Scientist: What surface of this carboxylesterase does the 72-residue minibinder cover?

The target sequence is: MSLLVNADNFALAETHRMMRDLQRNAGGVNRFLHSRTPADIENQAVIRLNRDTLYSFAVVDISAGATFTLPEHGDRYMSAMVVDEHHYIDAVFHGAGEHRLTLDEFDTPYVVLAVRTLVDPTDAADVAAVAALQDQIALDAVSATEFEMPDYDTTTFDETRDALLALARNLTGFDEMFGSADEVDPVRHLIGTAAGWGGLPSSEASYIGVDPRLPVGSYELTVGDVPVDGFWSISVYNAAGFFEPNAQGAYTVNNITGVRGDDGTITVRFGDHPAGLPNVLPITEGWNYLVRLYRPRPEIADGSWSFPTIAS

The starting binder is: SSDIKLIYSQSGFLAQLLYMGIPSFFELGKRIVKFLNKNKDDFSEVEKEILEHQKKFLKKKFPEEDDFNFDD

The predicted pose of the binder on its target:
Amino acid sequence: MSLLVNADNFALAETHRMMRDLQRNAGGVNRFLHSRTPADIENQAVIRLNRDTLYSFAVVDISAGATFTLPEHGDRYMSAMVVDEHHYIDAVFHGAGEHRLTLDEFDTPYVVLAVRTLVDPTDAADVAAVAALQDQIALDAVSATEFEMPDYDTTTFDETRDALLALARNLTGFDEMFGSADEVDPVRHLIGTAAGWGGLPSSEASYIGVDPRLPVGSYELTVGDVPVDGFWSISVYNAAGFFEPNAQGAYTVNNITGVRGDDGTITVRFGDHPAGLPNVLPITEGWNYLVRLYRPRPEIADGSWSFPTIAS
Amino acid sequence: SSDIKLIYSQSGFLAQLLYMGIPSFFELGKRIVKFLNKNKDDFSEVEKEILEHQKKFLKKKFPEEDDFNFDD
């Protein structure tokens, strides 16, 4: 007997579909599926594509407890987000070492463990270093019962998704879509399940879209101390919001890969600049950029600190 | 200037699943693009360009999927 899908159970049904698909592609429960390569500049499906991190995913049976281990990763951002069957996120772990997954801490017997690892996408050696870190993520669960998705009615599943996508059409931002049941707005959580499943809670990531409304030219932005416990990045996009291919292969600068000046700041350079200057990002007509802030401190959220702007 | 329409950007999680080229996620991507295509009469020129990128991506990434038509 097929289960009807509607607004009451869509978050559960969609999360179950994600778990089934991830488990199948990982080769079973309690197994990681790793994404090893940066997103392809030649084929971009979404605007403002993220090339800062590579991903690892596992469906974990926590009904009798599990432990996962993050390898030593130094200053490299690495996070493990735990998504329960209702699409709630009650924890994001950052530290190297062992972390426990228990049913009394998480409300459902299955979770998705989503690991994000910072990468320099332009450096083949760094891509290989991240792959090695991904291979060192350990997972030890007491129970290994494969997740079985309930028999959801496909017609009402698709009807419900289409309705939620219609509601998402003119929404902006991700505020209150992801997090614990107490952190989310119920309506935004439901819409975010359909339109953006598995996003980070606002406490874990903040995004600042900047359209400077400047013609192609030469511009600078100097970044000092940024109140984040993770990392920050600037990615440049064309007018439509895609990475524009360029001969330099340069799309992003962050606080780990950016070349620092003598004063410790990172000067990000947009457009044409003399040869040999660091941190140069080519631009095109209608260009814009996105600031990503991982593990933002409270002064970002309350507005008492602002990300620097282009020097005039 | 944080006016990023949710439906065009997707979470990094969903984007990564699509870029891995896993066929079981093709149907989700196809459903989203069909939804956008159905609503294209109200789109700006930039939004039409975004939609065309998304169509090309699905056709290139999932070339073995038979007869998908975004105009239904």

Colleague: Its three helices cover a largely nonpolar patch, a helical face rich in charged residues, and neighboring loops. Every structure here is computed, and every verdict on binding comes from a prediction rather than a measurement. Each step is compared with the parent, the best design so far.

Scientist: Binder Phe57, in helix 3, rests against target Asn43 and Ala45. What does p.Phe57Leu do?

Colleague: Predicted binding is reduced. The variant cannot be placed reliably on the target, so its contacts offer no explanation.

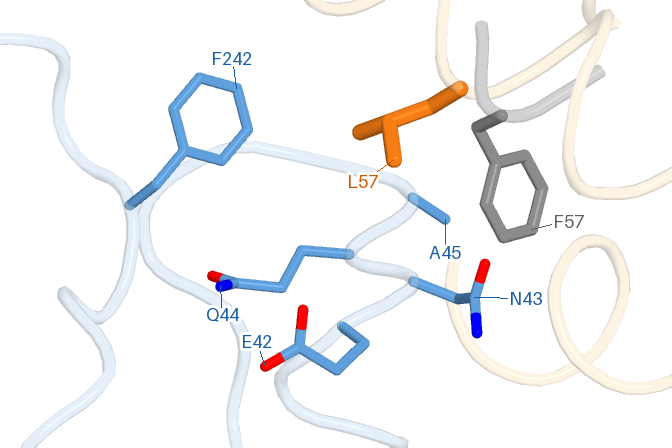
The p.Phe57Leu site near target Asn43 and Ala45, with the old side chain gray, the new one orange and target residues blue. Here and below, any dashes link polar atoms that lie close in one sampled model; the text follows the consensus of the predictions, so the two can differ.

Scientist: Binder Tyr8 contacts target Ile47, Gln16 hydrogen-bonds to target Ser35, and Ile50 meets target Ile47, Ala240 and Phe242. What about p.Tyr8Ala/p.Gln16Glu/p.Ile50Glu?

Colleague: It scores below the parent. Ala8 only grazes Ile47, Glu16 lacks the Ser35 bond, and Glu50 keeps only Ile47. Lost packing and hydrogen bonds probably contribute, but no single substitution can be blamed.

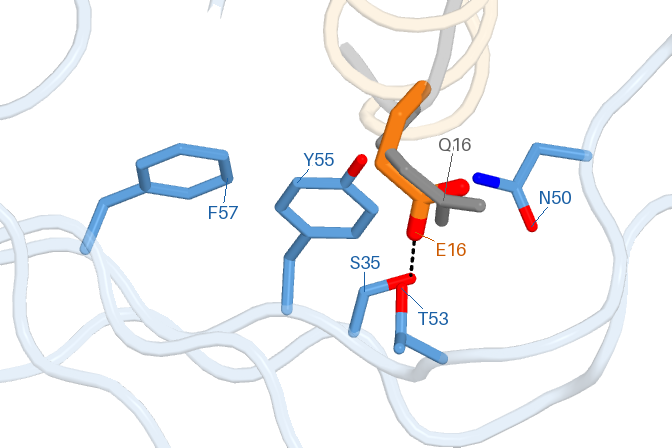
The p.Gln16Glu substitution beside target Ser35 and Tyr55.

Scientist: And p.Phe57Glu, replacing the ring on target Asn43 and Ala45 with an acid?

Colleague: That is a predicted loss. Glu57 keeps both neighbors and bonds to the backbone of target Gln44, but binder Tyr8 loses its backbone bond to target Ile47. Since leucine also fares poorly, this loop may prefer a broad aromatic face.

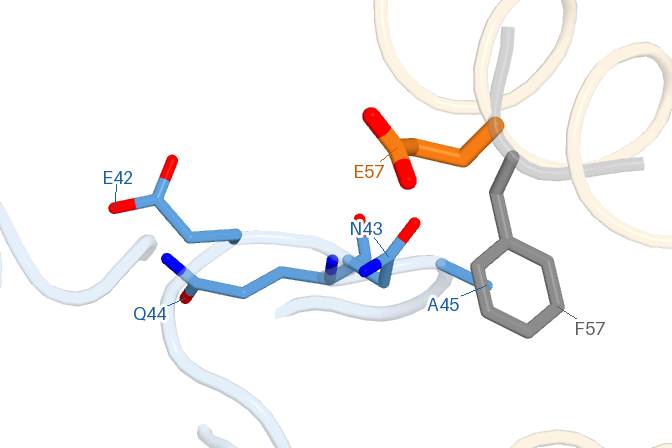
The p.Phe57Glu substitution against target Asn43, Gln44 and Ala45.

Scientist: Binder Ile7 leans on target Leu165, while binder Asn39 just brushes target Arg169. How does p.Ile7Leu/p.Asn39Pro fare?

Colleague: The pair is computed to be unfavorable, and no dependable binding arrangement emerges. Proline lacks a backbone amide hydrogen and may disturb helix 2, though its effect is not isolated.

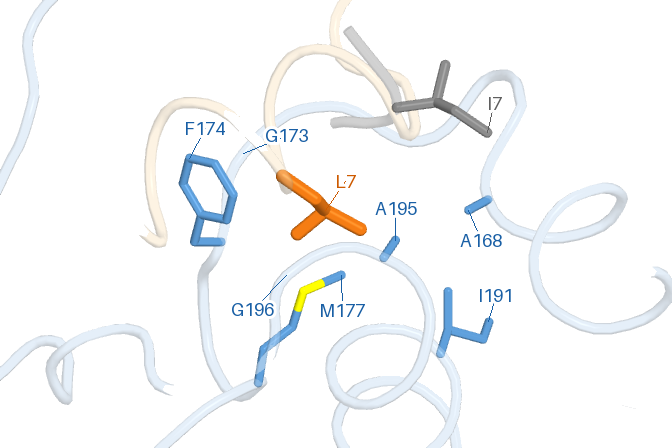
The p.Ile7Leu site near target Ala168 and Phe174, with the variant laid onto the parent's pose.

Scientist: What happens with p.Leu14Thr, where the helix 1 leucine touches target Met18?

Colleague: Predicted binding is essentially unchanged, so the parent stays. Thr14 exchanges that contact for a hydrogen bond to the backbone of target Trp197, perhaps an even trade.

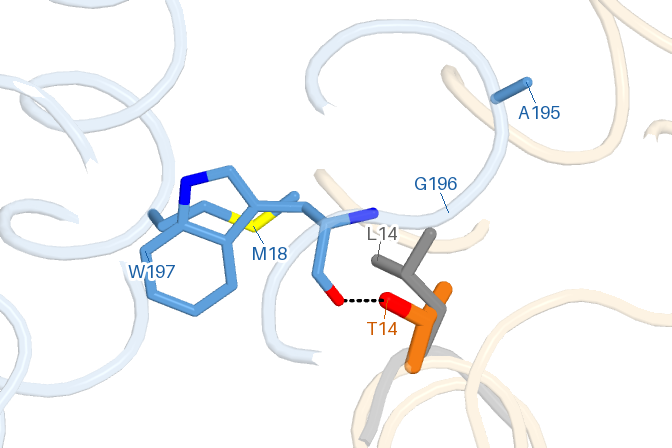
The p.Leu14Thr substitution near target Met18 and Trp197.

Scientist: Binder Asp3, early in helix 1, lies against target Thr172. What of p.Asp3His?

Colleague: It brings a predicted gain and is carried forward. His3 rests on target Arg169, and binder Phe13 picks up target Met81 and Arg116, while binder Ile4 loses contacts. The benefit may come partly from the helix settling differently.

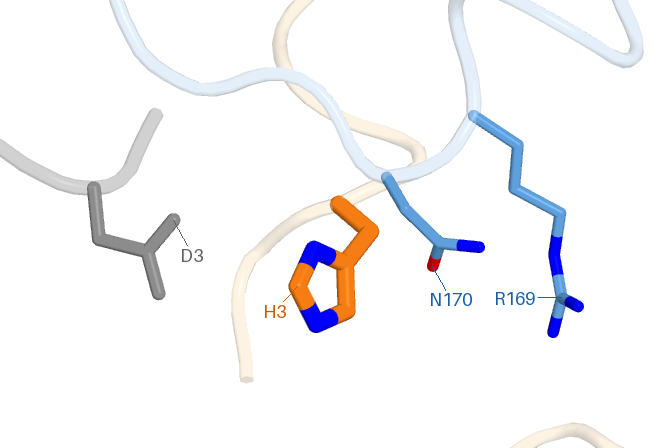
The p.Asp3His site by target Arg169 and Asn170, with the old binder laid onto the new pose.

Scientist: A turn further along, binder Leu6 contacts target Leu171 and Phe174. How does p.Leu6Phe compare?

Colleague: It scores above the parent and replaces it. Phe6 keeps both contacts and adds target Ala168 and Met177, so the larger ring probably fills this nonpolar pocket more fully.

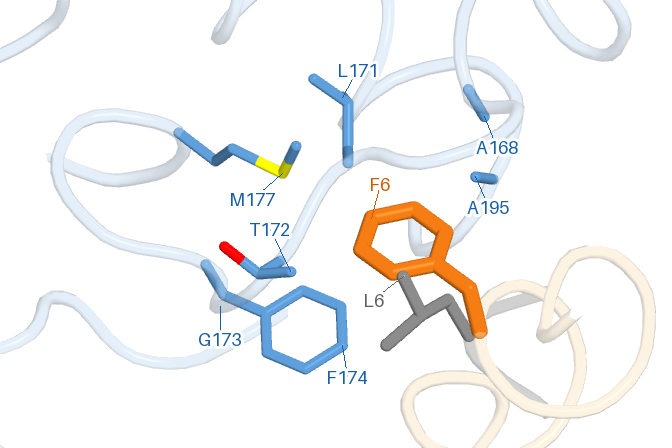
The p.Leu6Phe substitution among target Ala168, Leu171, Phe174 and Met177.

Scientist: In helix 3, binder Gln54 hydrogen-bonds to the backbone of target Ala45. What follows from p.Gln54Phe?

Colleague: A large predicted loss. Phe54 touches Ala45 but cannot make that bond, and contacts shift around binder Phe13 and Tyr19. The target's backbone likely needs a polar partner here.

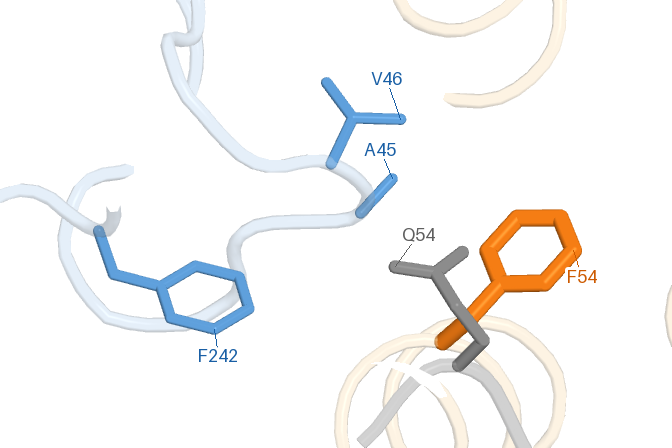
The p.Gln54Phe substitution beside target Ala45, Val46 and Phe242.

Scientist: Binder Ala15 sits against target Val46. And if the step is p.Ala15Leu?

Colleague: Predicted binding is sharply reduced. Leu15 still meets Val46, but binder Tyr8, Ile50 and Phe57 each lose a contact with the target's loops. The extra bulk may wedge those surfaces apart.

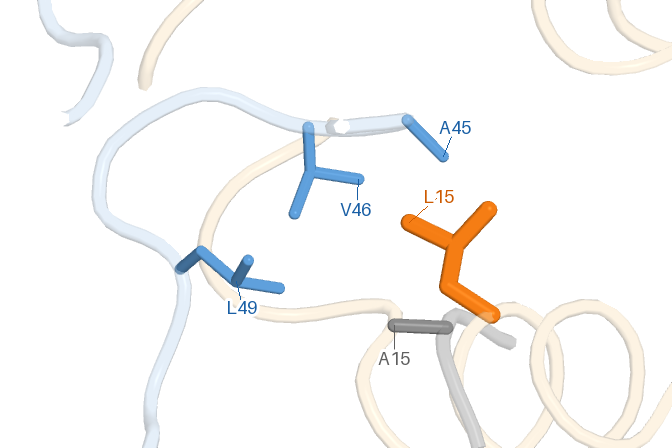
The p.Ala15Leu substitution facing target Ala45, Val46 and Leu49.

Scientist: Binder Gln10 now touches target Phe174, and binder Asn39 has no consistent partner. What does p.Gln10Met/p.Asn39Glu do?

Colleague: Predicted binding is improved, and both substitutions are kept. Met10 nestles among target Phe174, Met177, Phe178, Ala195 and Gly196, while Glu39 forms a salt bridge with target Arg169. Nonpolar burial, charge pairing or both could be responsible.

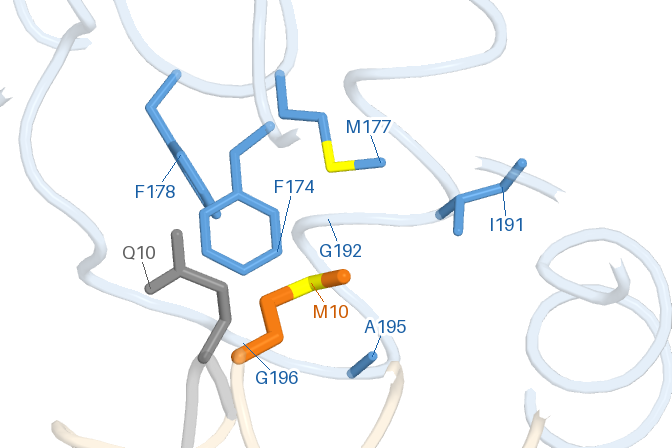
The p.Gln10Met substitution among target Phe174, Met177 and Ala195.

Scientist: Next is p.Ser11Met/p.Tyr19Glu/p.Leu28Ile. Binder Ser11 bonds to the backbone of target Ala195, and Leu28 contacts target Arg161. Binder Tyr19 lies on target Ala39, Asp40, Ala45 and Leu49, bonding to the backbone at Asn43 and Ala45. What is the result?

Colleague: The combination is computed to be favorable and becomes the parent. Met11 meets target Val46, Ile28 meets target Arg17, and Glu19 bonds to the target backbone at Asp40 and Ala45. A carboxylate suits exposed backbone amides and methionine suits valine, which may explain the gain, but the three share the credit.

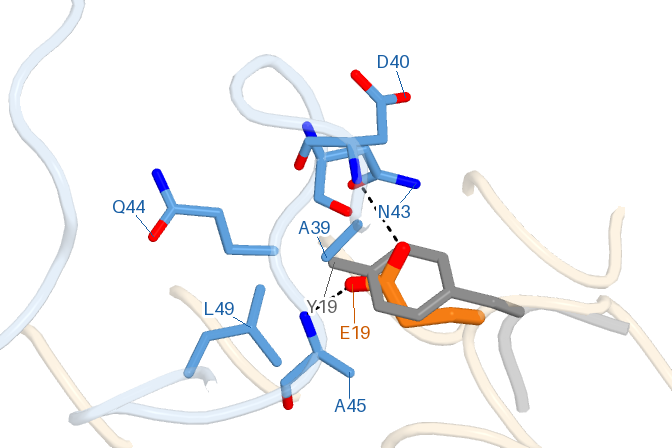
The p.Tyr19Glu substitution beside target Ala39, Asp40 and Ala45.

Scientist: Binder Met10 occupies the pocket around target Phe174, Met177 and Ile191, Glu19 holds those backbone bonds, and Lys60 touches target Asn43. What about p.Met10Trp/p.Glu19Leu/p.Lys60Ala?

Colleague: It scores far below the parent. Trp10 contacts only target Phe174 and Tyr207, Leu19 makes neither hydrogen bond, and Ala60 hardly reaches Asn43. Tryptophan may be too large for the pocket, though any of the three could contribute.

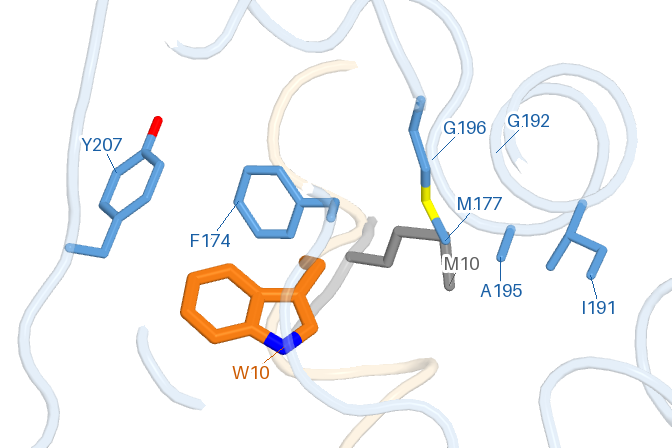
The p.Met10Trp substitution near target Phe174, Met177 and Tyr207.

Scientist: Binder Ser1 and Leu14 only skim target Asn170 and Met18, respectively, and the binder's loop residue Ile22 contacts target Asn25. How does p.Ser1Thr/p.Leu14Met/p.Ile22Leu fare?

Colleague: It scores about level with the parent and is not kept. Thr1 grazes target Thr172, Met14 reaches target Ala195, Gly196 and Trp197, and Leu22 adds target Asp21 and Leu22. Binder Met10 loses some pocket contacts, possibly offsetting these additions.

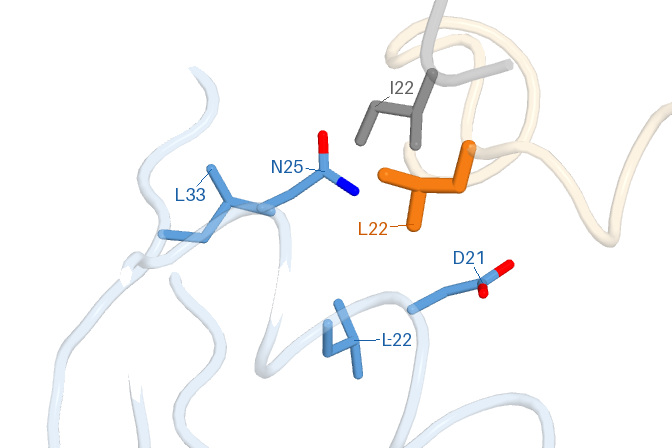
The p.Ile22Leu substitution by target Asp21, Leu22 and Asn25.

Scientist: Binder His3 bonds to the backbone of target Leu165 and touches Ala168 and Arg169. Binder Glu19 holds the target loop, and Glu39 pairs with Arg169. What does p.His3Phe/p.Glu19Gln/p.Glu39His give?

Colleague: No clear predicted gain or loss, so the parent remains. Phe3 lies along the same target helix, Gln19 bonds to the target backbone at Asn43 and Ala45, and His39 hydrogen-bonds to Arg169. Each finds a replacement interaction, suggesting that the two negative charges are not essential.

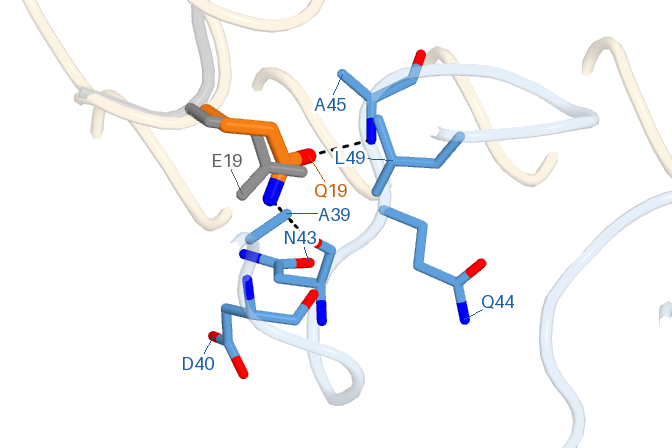
The p.Glu19Gln substitution near target Ala39, Asn43 and Ala45.

Scientist: With binder Met10 in the pocket by target Phe174, and Glu39 paired with target Arg169, what comes of p.Met10Gln/p.Glu39Ile?

Colleague: Predicted binding is greatly reduced. Gln10 retains only target Phe174 and Ala195, and Ile39 finds no lasting partner. Thinner packing and the missing salt bridge are plausible causes, but again these positions change together.

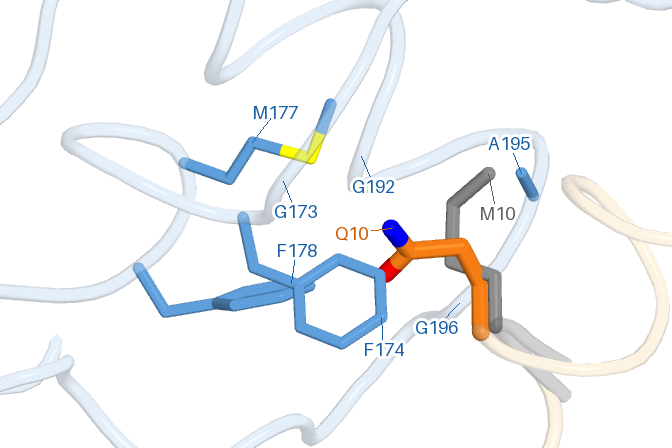
The p.Met10Gln substitution among target Phe174, Met177 and Ala195.

Scientist: Which design is best overall?

Colleague: The one carrying p.Asp3His/p.Leu6Phe/p.Gln10Met/p.Ser11Met/p.Tyr19Glu/p.Leu28Ile/p.Asn39Glu. It scores far above the start, with a confidently predicted interface.

Its sequence is: SSHIKFIYSMMGFLAQLLEMGIPSFFEIGKRIVKFLNKEKDDFSEVEKEILEHQKKFLKKKFPEEDDFNFDD

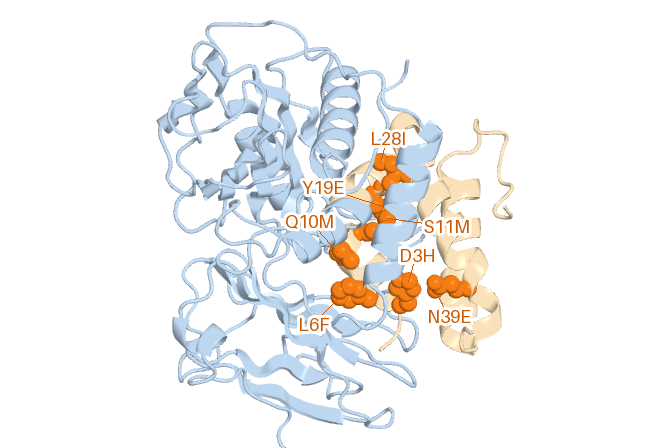
The final complex, with the target pale blue, the binder pale orange and side chains that differ from the start as orange spheres.

Scientist: So what does this target want from a binder?

Colleague: The predictions favor a nonpolar face on helix 1, with binder Phe6 and Met10 against target Phe174 and Met177. Binder Phe13 and Leu17 extend that face, although neither is varied. Only His3 and Phe6 show predicted gains as single substitutions; the other retained changes are supported in groups.

Around that core, the favored designs offer hydrogen-bonding side chains to the target's loop backbone, with glutamate or glutamine at binder position 19 and glutamine at 54. They keep an aromatic ring at 57 and give target Arg169 a polar partner, glutamate or histidine, at 39.

The predictions argue against bulk at binder position 15, phenylalanine at 54, and leucine or glutamate at 57. With less certainty, because these come from combined substitutions, they also discourage tryptophan at 10, leucine at 19, proline or isoleucine at 39, and giving up the packing of Tyr8 and Ile50.